# Tuning a nanobody against a DUF2236 protein

The starting design was a 118-residue nanobody modelled against a mostly helical patch on a DUF2236 domain-containing protein from Actinomycetes.

Target sequence: MPEPVPPLLATALTEPPRPQRAFVWEPAGWRTEMHDLPEVQRMLDDLPARVDRGLIRQRVLDELDEGRILSAFVGAMVWGYGDRGYGPVRVRWVLTGVKQGAHTASVRGDVPGLLSDAVEVVRAKGAVEGFRFMANAGRLKYLASAFFTKWLYFASALDSPDDARAAPILDKQVHDWLDDHAGVTLDISRTHEYRRYLDVLTRWGDRFARTPVQVEQVIFSLASGRG

Starting nanobody: EVQLVESGGGLVQPGGSLRLSCAASDYDSSGYSFGWYRQAPGKGREFVAAIFRNGNTIYADSVKGRFTISRDNSKNTVYLQMNSLRAEDTAVYYCAARDFSEAKYQYWGQGTQVTVSS

A model of the two together, with the target as the first chain:
């Protein structure tokens, strides 16, 4: 039986889409943890004090076009962690593959290649295959699906922030909202569960002329209380 | 700077096979990922297959099971083995290369024509 659209979501989907509200981010921790990455430091210096999904999307795409994969990734993670102070340290773990001594360890040699391969997979093969790659052959230690779907989103939203082919984010807030309000319980670590998620978003979005990413953004707004 | 030269195109009947080669010059190809793209008349350039620096491969759904991408780093050459060819495979085929850490292909060959016709 197909999952019905929750009433709260149905009401919100009838309204015109709204851009994400900008938030203030704190550069100091990011500059500290990215100390050995001059291109990342330059990207961080160029970011304004207030950022949102659209601004970060454009920055990530510009960095990717210029061949600066680590700058693109860190830009996505600045957005992904929002104003949370632990973000820089967590991203340093991803880049180095270690927790202990991460600050002084070098970026793992395979990290840039795995990140750029994920970009090619999601662009060439779509959201589900991008997820499968990052969950398996392209797995990065300490980068679980809540955050690698943010990477996949920014890498695949090529024509607009709500591109029909872009990979929608599946983070904890979206997961918990779906469980609580739609009776949709997903194992966010599994590719076939991400496929189910995309199918649900597509079916619900079709009723309102919305893309899967647009549906995800409204769910996130409802879940976070930030409308 | 990488220069790419494709060869092996030609005219073939439906159900036939071709092997395309892409010779990469003037460098150590082991730091690169390679792709094959194709363009039919009046259409945009379309992804066919890629082989990553670490040897992983991906294929367009339309060619999966029929085409095989491979590389021989000792010869700086990338191959596309095309089996069970169909009329819709008719296109100019382009080899492309990117540094393993880049998101887009920087270097493109001039293309080789593949024509599948009875």
């Amino acid at each position: 039986m197909p999952e019905p659209v929750p009433p709260l979501l149905a009401t919100a989907l009838t309204e015109p889409p709204r851009p994400q509200r900008a938030f203030v981010w704190e550069p100091a921790g990011w500059r500290t943890e990215m100390h050995d990455l001059p291109e990342v430091q330059r990207m961080l210096d160029d970011l304004p004090a207030r950022v949102d999904r659209g601004l970060i999307r454009q920055r990530v795409l510009d960095e990717l076009d210029e061949g600066r994969i680590l700058s693109a990734f860190v830009g996505a993670m600045v957005w992904g962690y929002g104003d949370r102070g632990y973000g820089p340290v967590r991203v340093r773990w991803v880049l180095t593959g270690v927790k202990q001594g991460a600050h002084t360890a070098s970026v793992r040699g395979d990290v840039p290649g795995l990140l750029s391969d994920a970009v090619e997979v999601v662009r060439a093969k779509g959201a589900v295959e991008g997820f499968r790659f990052m969950a398996n052959a392209g797995r990065l230690k300490y980068l679980a699906s809540a955050f690698f779907t943010k990477w996949l989103y920014f890498a695949s939203a090529l024509d607009s922030p709500d591109d029909a082919r872009a990979a929608p984010i599946l983070d904890k807030q979206v997961h918990d909202w779906l469980d609580d309000h739609a009776g949709v319980t997903l194992d966010i670590s599994r590719t076939h569960e991400y496929r189910r998620y995309l199918d649900v978003l597509t079916r619900w979005g079709d009723r309102f002329a919305r893309t899967p990413v647009q549906v995800e953004q409204v769910i996130f707004s409802l879940a976070s209380g930030r409308g | 700077e990488v220069q790419l030269v494709e060869s092996g195109g030609g005219l073939v009947q439906p159900g036939g096979s071709l092997r395309l080669s892409c010779a990469a010059s003037d460098y150590d190809s082991s730091g690169y990922s390679f792709g094959w793209y194709r363009q039919a008349p009046g259409k945009g350039r379309e992804f066919v297959a890629a082989i990553f620096r670490n040897g992983n491969t991906i294929y367009a759904d339309s060619v999966k099971g029929r085409f095989t991408i491979s590389r021989d780093n000792s010869k700086n050459t990338v191959y596309l083995q095309m089996n069970s060819l169909r009329a819709e495979d008719t296109a100019v085929y382009y080899c492309a290369a990117r540094d393993f850490s880049e998101a887009k292909y920087q270097y493109w060959g001039q293309g080789t024509q593949v024509t599948v016709s009875s």

Numbering runs sequentially along each chain, without an antibody scheme. The nanobody's CDR2 loop laid F52 and I58 around target V121, while framework residues F47 and D61 met target A124 and K125, respectively. In CDR3, R98 paired with target D117 and E120, Y105 hydrogen-bonded to the same glutamate, and the residues between them reached target L64, D65, P112, G113 and S116.

Every structure here, and every gain, loss or tie, was estimated by computer rather than measured.

## 1. S33R/I58Q

S33 in CDR1 only grazed target D117, whereas I58 rested against target V121 and K125. The double mutant was far less likely to bind, by the model, and had no reliable pose. Lost hydrophobic packing or crowding by arginine could each explain this.

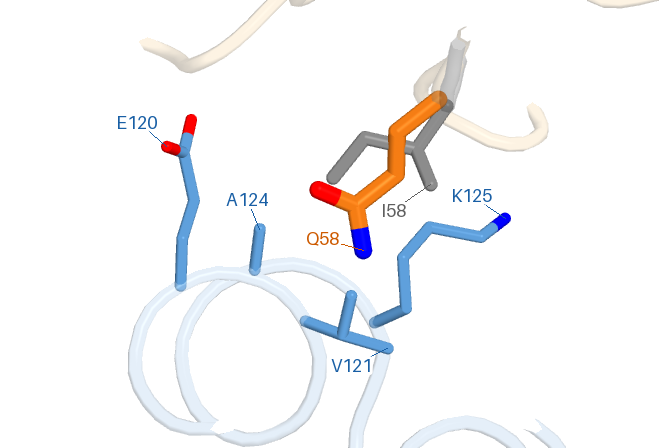
I58Q overlaid on the earlier pose, with the old side chain gray, the new one orange, and target E120, V121, A124 and K125 blue. Throughout, dashed lines are the polar contacts of just the one model drawn; some don't hold up in repeat predictions, and the text doesn't count them.

## 2. F52N

The ring of F52 lay across target D117, E120 and V121. With asparagine there, predicted binding was much weaker. No convincing complex emerged, probably because a small polar amide could not cover the helix as the ring had.

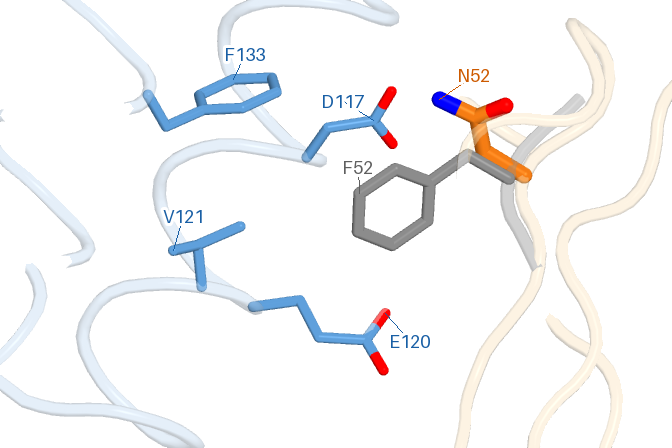
F52N overlaid on the earlier pose, beside target D117, E120, V121 and F133.

## 3. F100S

F100 in CDR3 leaned on target G113 and made a backbone hydrogen bond to target S116. Serine gave a better predicted binder, which became the running best.

S100 itself made only glancing contact, but S101 and E102 gained backbone hydrogen bonds to target S116, and A103 settled against target V119. Removing the bulky ring apparently let the loop fit the helix more closely.

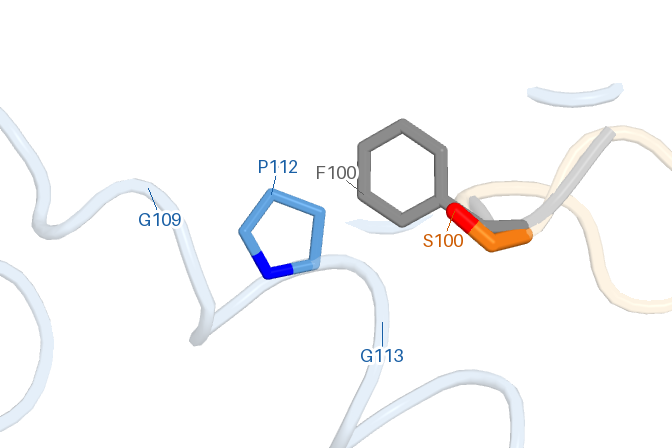
F100S near target G109, P112 and G113.

## 4. R98Q/S100T

R98 touched target S116 and formed salt bridges with target D117 and E120, while S100 skimmed the helix. Predicted binding became far weaker, and no dependable pose remained. Losing the charge that matched two carboxylates was the likely cause, though threonine may have contributed.

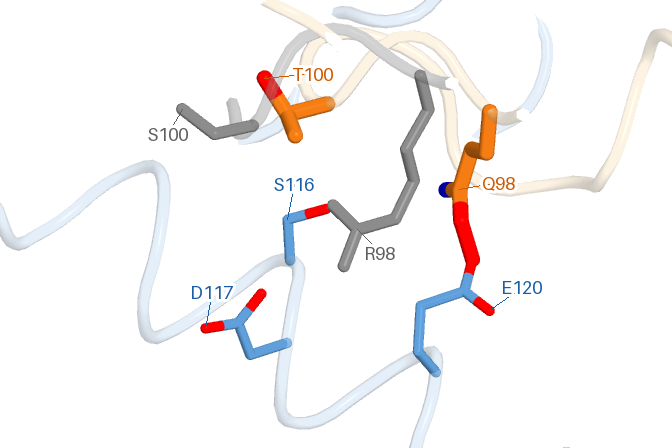
R98Q/S100T with target S116, D117 and E120.

## 5. K104L

K104 in CDR3 lightly brushed target D65. The leucine mutant was a much poorer predicted binder, even though its new side chain packed against that aspartate. A positive charge may have suited this acidic spot better than a hydrocarbon, even without a steady salt bridge.

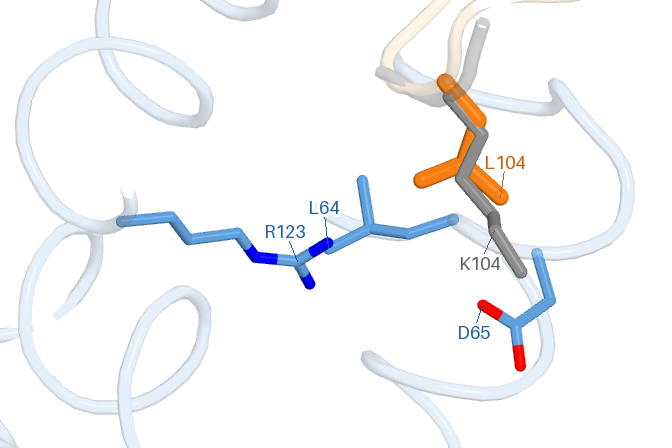
K104L beside target L64, D65 and R123.

## 6. R53V/A103P

R53 in CDR2 had no lasting target contact, and A103 in CDR3 sat against target V119. Predicted binding was essentially unchanged, so neither mutation was kept.

V53 stayed out of contact, while P103 nestled among target L64, I69, S116 and V119. Either the broader packing added little, or R53V offset it.

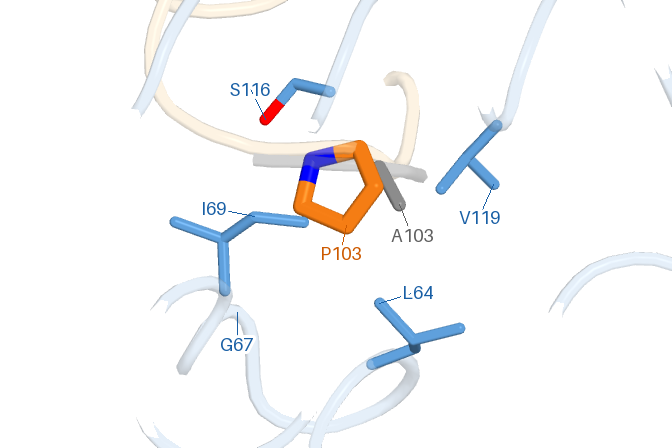
A103P among target L64, G67, I69, S116 and V119.

## 7. A103K

Lysine replaced the alanine resting on target V119. By the model, this mutant was far less likely to bind, and its placement was uncertain. A long, charged side chain probably fitted badly into the hydrophobic patch of target L64, I69 and V119.

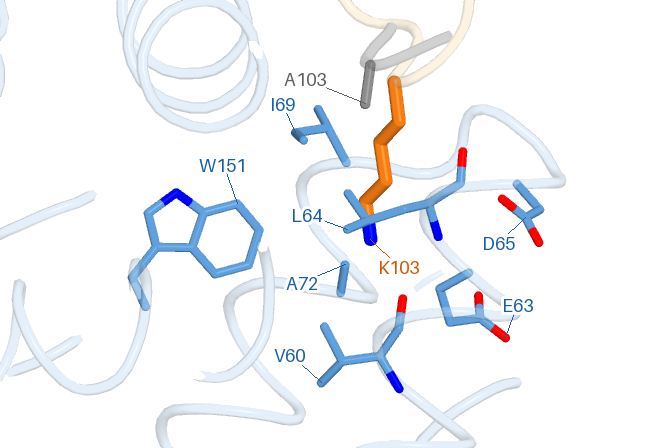
A103K overlaid on the earlier pose, near target E63, L64, D65 and I69.

## 8. F52I/K104R

F52 covered target D117, E120 and V121, and K104 just reached target D65. Changing both produced a much poorer predicted binder with no trustworthy pose. Since arginine preserved the charge, suspicion fell on losing the flat aromatic ring, but neither mutation was tested alone.

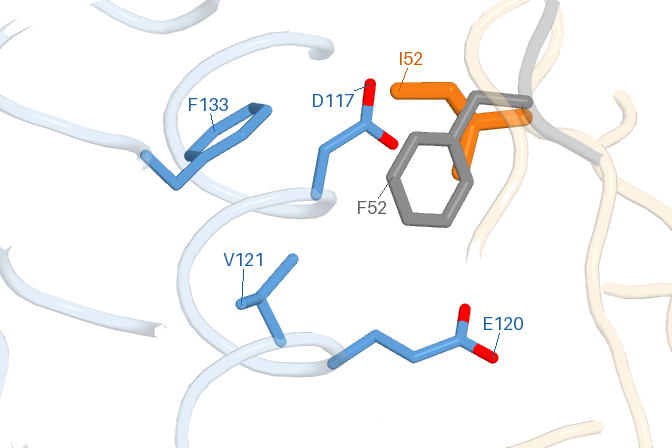
F52I overlaid on the earlier pose, with target D117, E120, V121 and F133.

## 9. I58K

I58 in CDR2 lay against target V121 and K125. Lysine made predicted binding far weaker, leaving no well-defined complex. It plausibly removed hydrophobic cover from the valine while bringing two positive charges together.

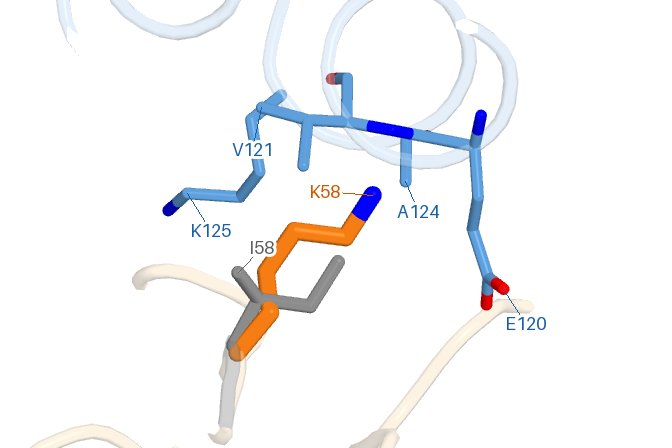
I58K overlaid on the earlier pose, facing target E120, V121, A124 and K125.

## 10. A50L

A50 in CDR2 made marginal contact with target E120. The model rated the leucine mutant much less likely to bind and could not place it reliably. The larger side chain may have crowded the glutamate on which binder R98 and Y105 converged.

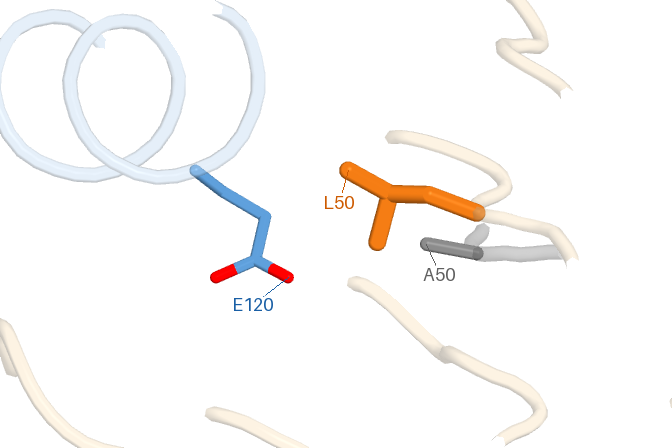
A50L next to target E120.

## 11. R98Q/S101F

R98 held its salt bridges to target D117 and E120, while S101 touched target P112 and bonded through its backbone to target S116. The result was a far poorer predicted binder, lacking a credible pose. Both R98Q mutants had now fared badly, which implicated the lost charge without isolating it.

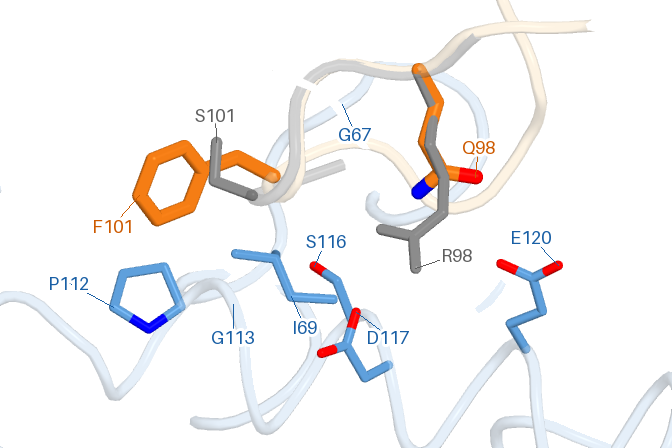
R98Q/S101F overlaid on the earlier pose, near target P112, S116, D117 and E120.

## 12. A103G

The methyl group of A103 met target V119. Without it, predicted binding was much weaker, and no pose was convincing. Glycine probably both sacrificed the packing and loosened the loop.

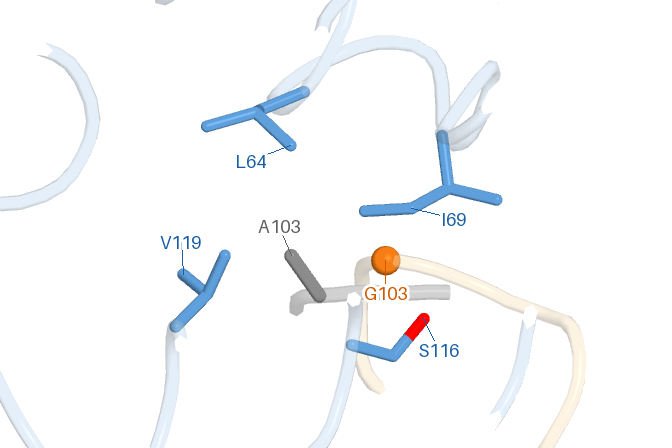
A103G with target L64, I69, S116 and V119.

## 13. Y59W

Y59 in CDR2 hydrogen-bonded through its backbone to target K125. Tryptophan left the nanobody less likely to bind, by the model. The backbone bond survived, so the contacts did not explain the decline.

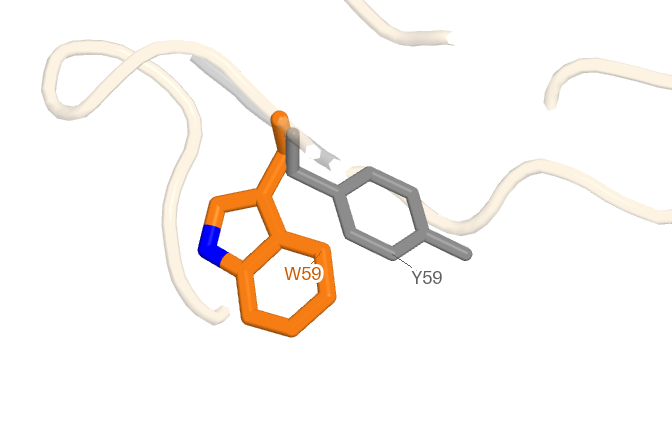
Y59W, with no target residue near enough to draw.

## 14. A103P/Q106R

A103 rested on target V119, while Q106, further along CDR3, had no consistent partner on the target. Predicted binding was stronger, and both mutations joined F100S in the running best.

P103 again contacted target L64, I69, S116 and V119, and R106 hydrogen-bonded to the backbone of target D65. Proline had brought no net gain alongside R53V, so arginine may have mattered here, alone or in combination; neither mutation was isolated.

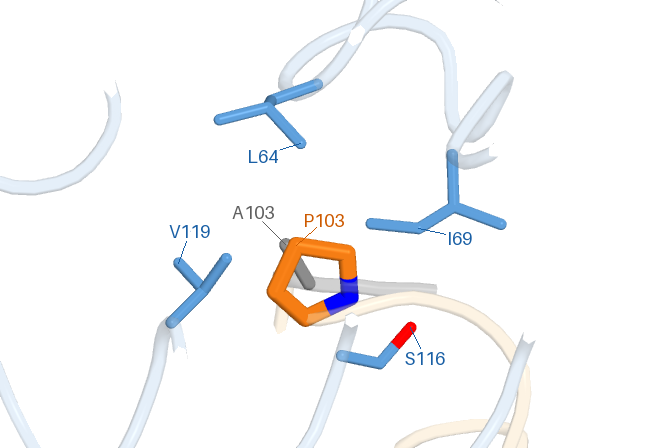
A103P against target L64, I69, S116 and V119.

## 15. F52N

In the new running best, F52 still spanned target D117, E120 and V121. Asparagine once more gave a far poorer predicted binder with no reliable pose. The added CDR3 contacts seemingly could not make up for the missing ring.

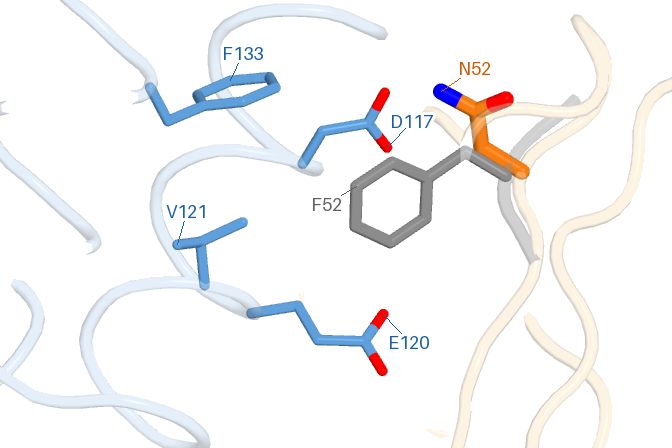
F52N overlaid on the earlier pose, near target D117, E120, V121 and F133.

## 16. Y59N/S100Q

The backbone of Y59 bonded to target K125, and S100 grazed target P112, G113, S116 and D117. Together, the mutations weakened predicted binding. N59 kept its bond and Q100 made a backbone hydrogen bond to target S116, so these contacts offered no clear reason for the loss.

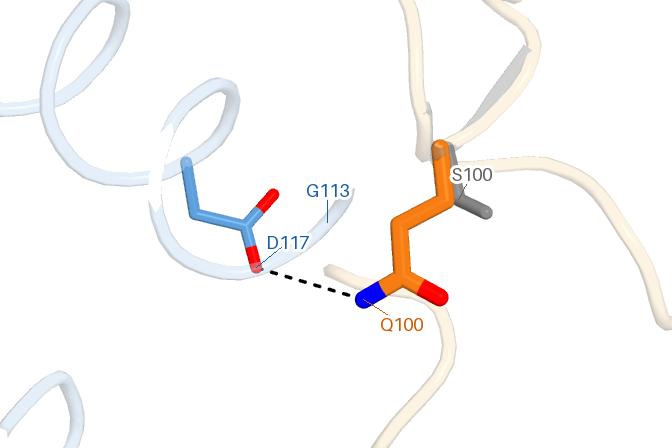
S100Q beside target G113 and D117.

## 17. Y105K

Y105 in CDR3 both pressed against target E120 and hydrogen-bonded to it. The lysine mutant was much less likely to bind, by the model, and had no settled pose. Although lysine could in principle pair with glutamate, it apparently could not replace the ring's packing and well-placed hydroxyl.

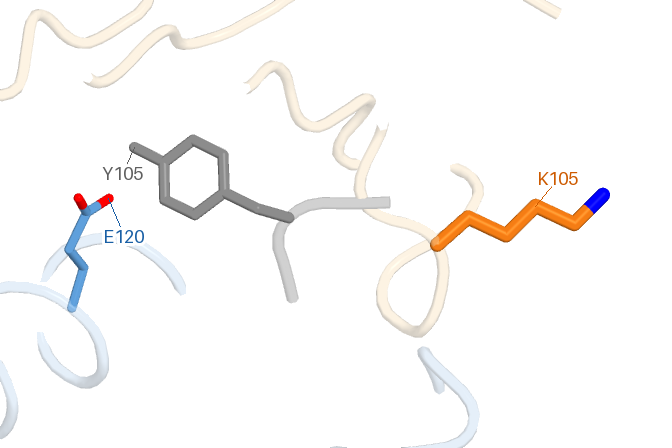
Y105K overlaid on the earlier pose, next to target E120.

## The resulting design

The best design overall carried F100S/A103P/Q106R. It was a far better predicted binder than the starting nanobody, with a confidently modelled interface.

Final nanobody: EVQLVESGGGLVQPGGSLRLSCAASDYDSSGYSFGWYRQAPGKGREFVAAIFRNGNTIYADSVKGRFTISRDNSKNTVYLQMNSLRAEDTAVYYCAARDSSEPKYRYWGQGTQVTVSS

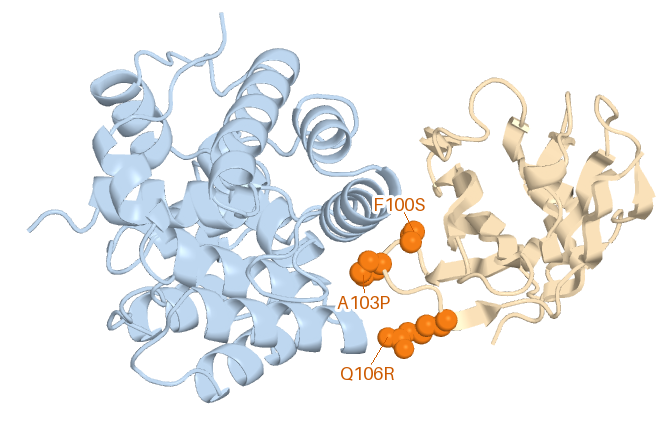
The whole final complex, with the target pale blue, the nanobody pale orange and the mutated side chains as orange spheres.

## What this target wants from a binder

Along the target helix from D117 to K125, the predictions favored keeping the binder's original core: aromatic F52, hydrophobic I58, positive R98 facing the two acids, and Y105 bonding to target E120. Binder F47, D61 and the Y59 backbone completed this side of the interface.

In CDR3, they favored a small serine at 100, with the neighbouring backbone bonding to target S116, and a compact nonpolar residue at 103 against target V119. Near target D65, the preferred design kept K104 and combined R106 with P103.

The predictions argued against removing the binder's rings at 52 or 105, adding bulk at 50, putting lysine at the hydrophobic positions 58 or 103, trimming 103 to glycine, or swapping K104 for leucine. Closer contact alone did not ensure stronger predicted binding; the side chain's size and chemistry also seemed to matter.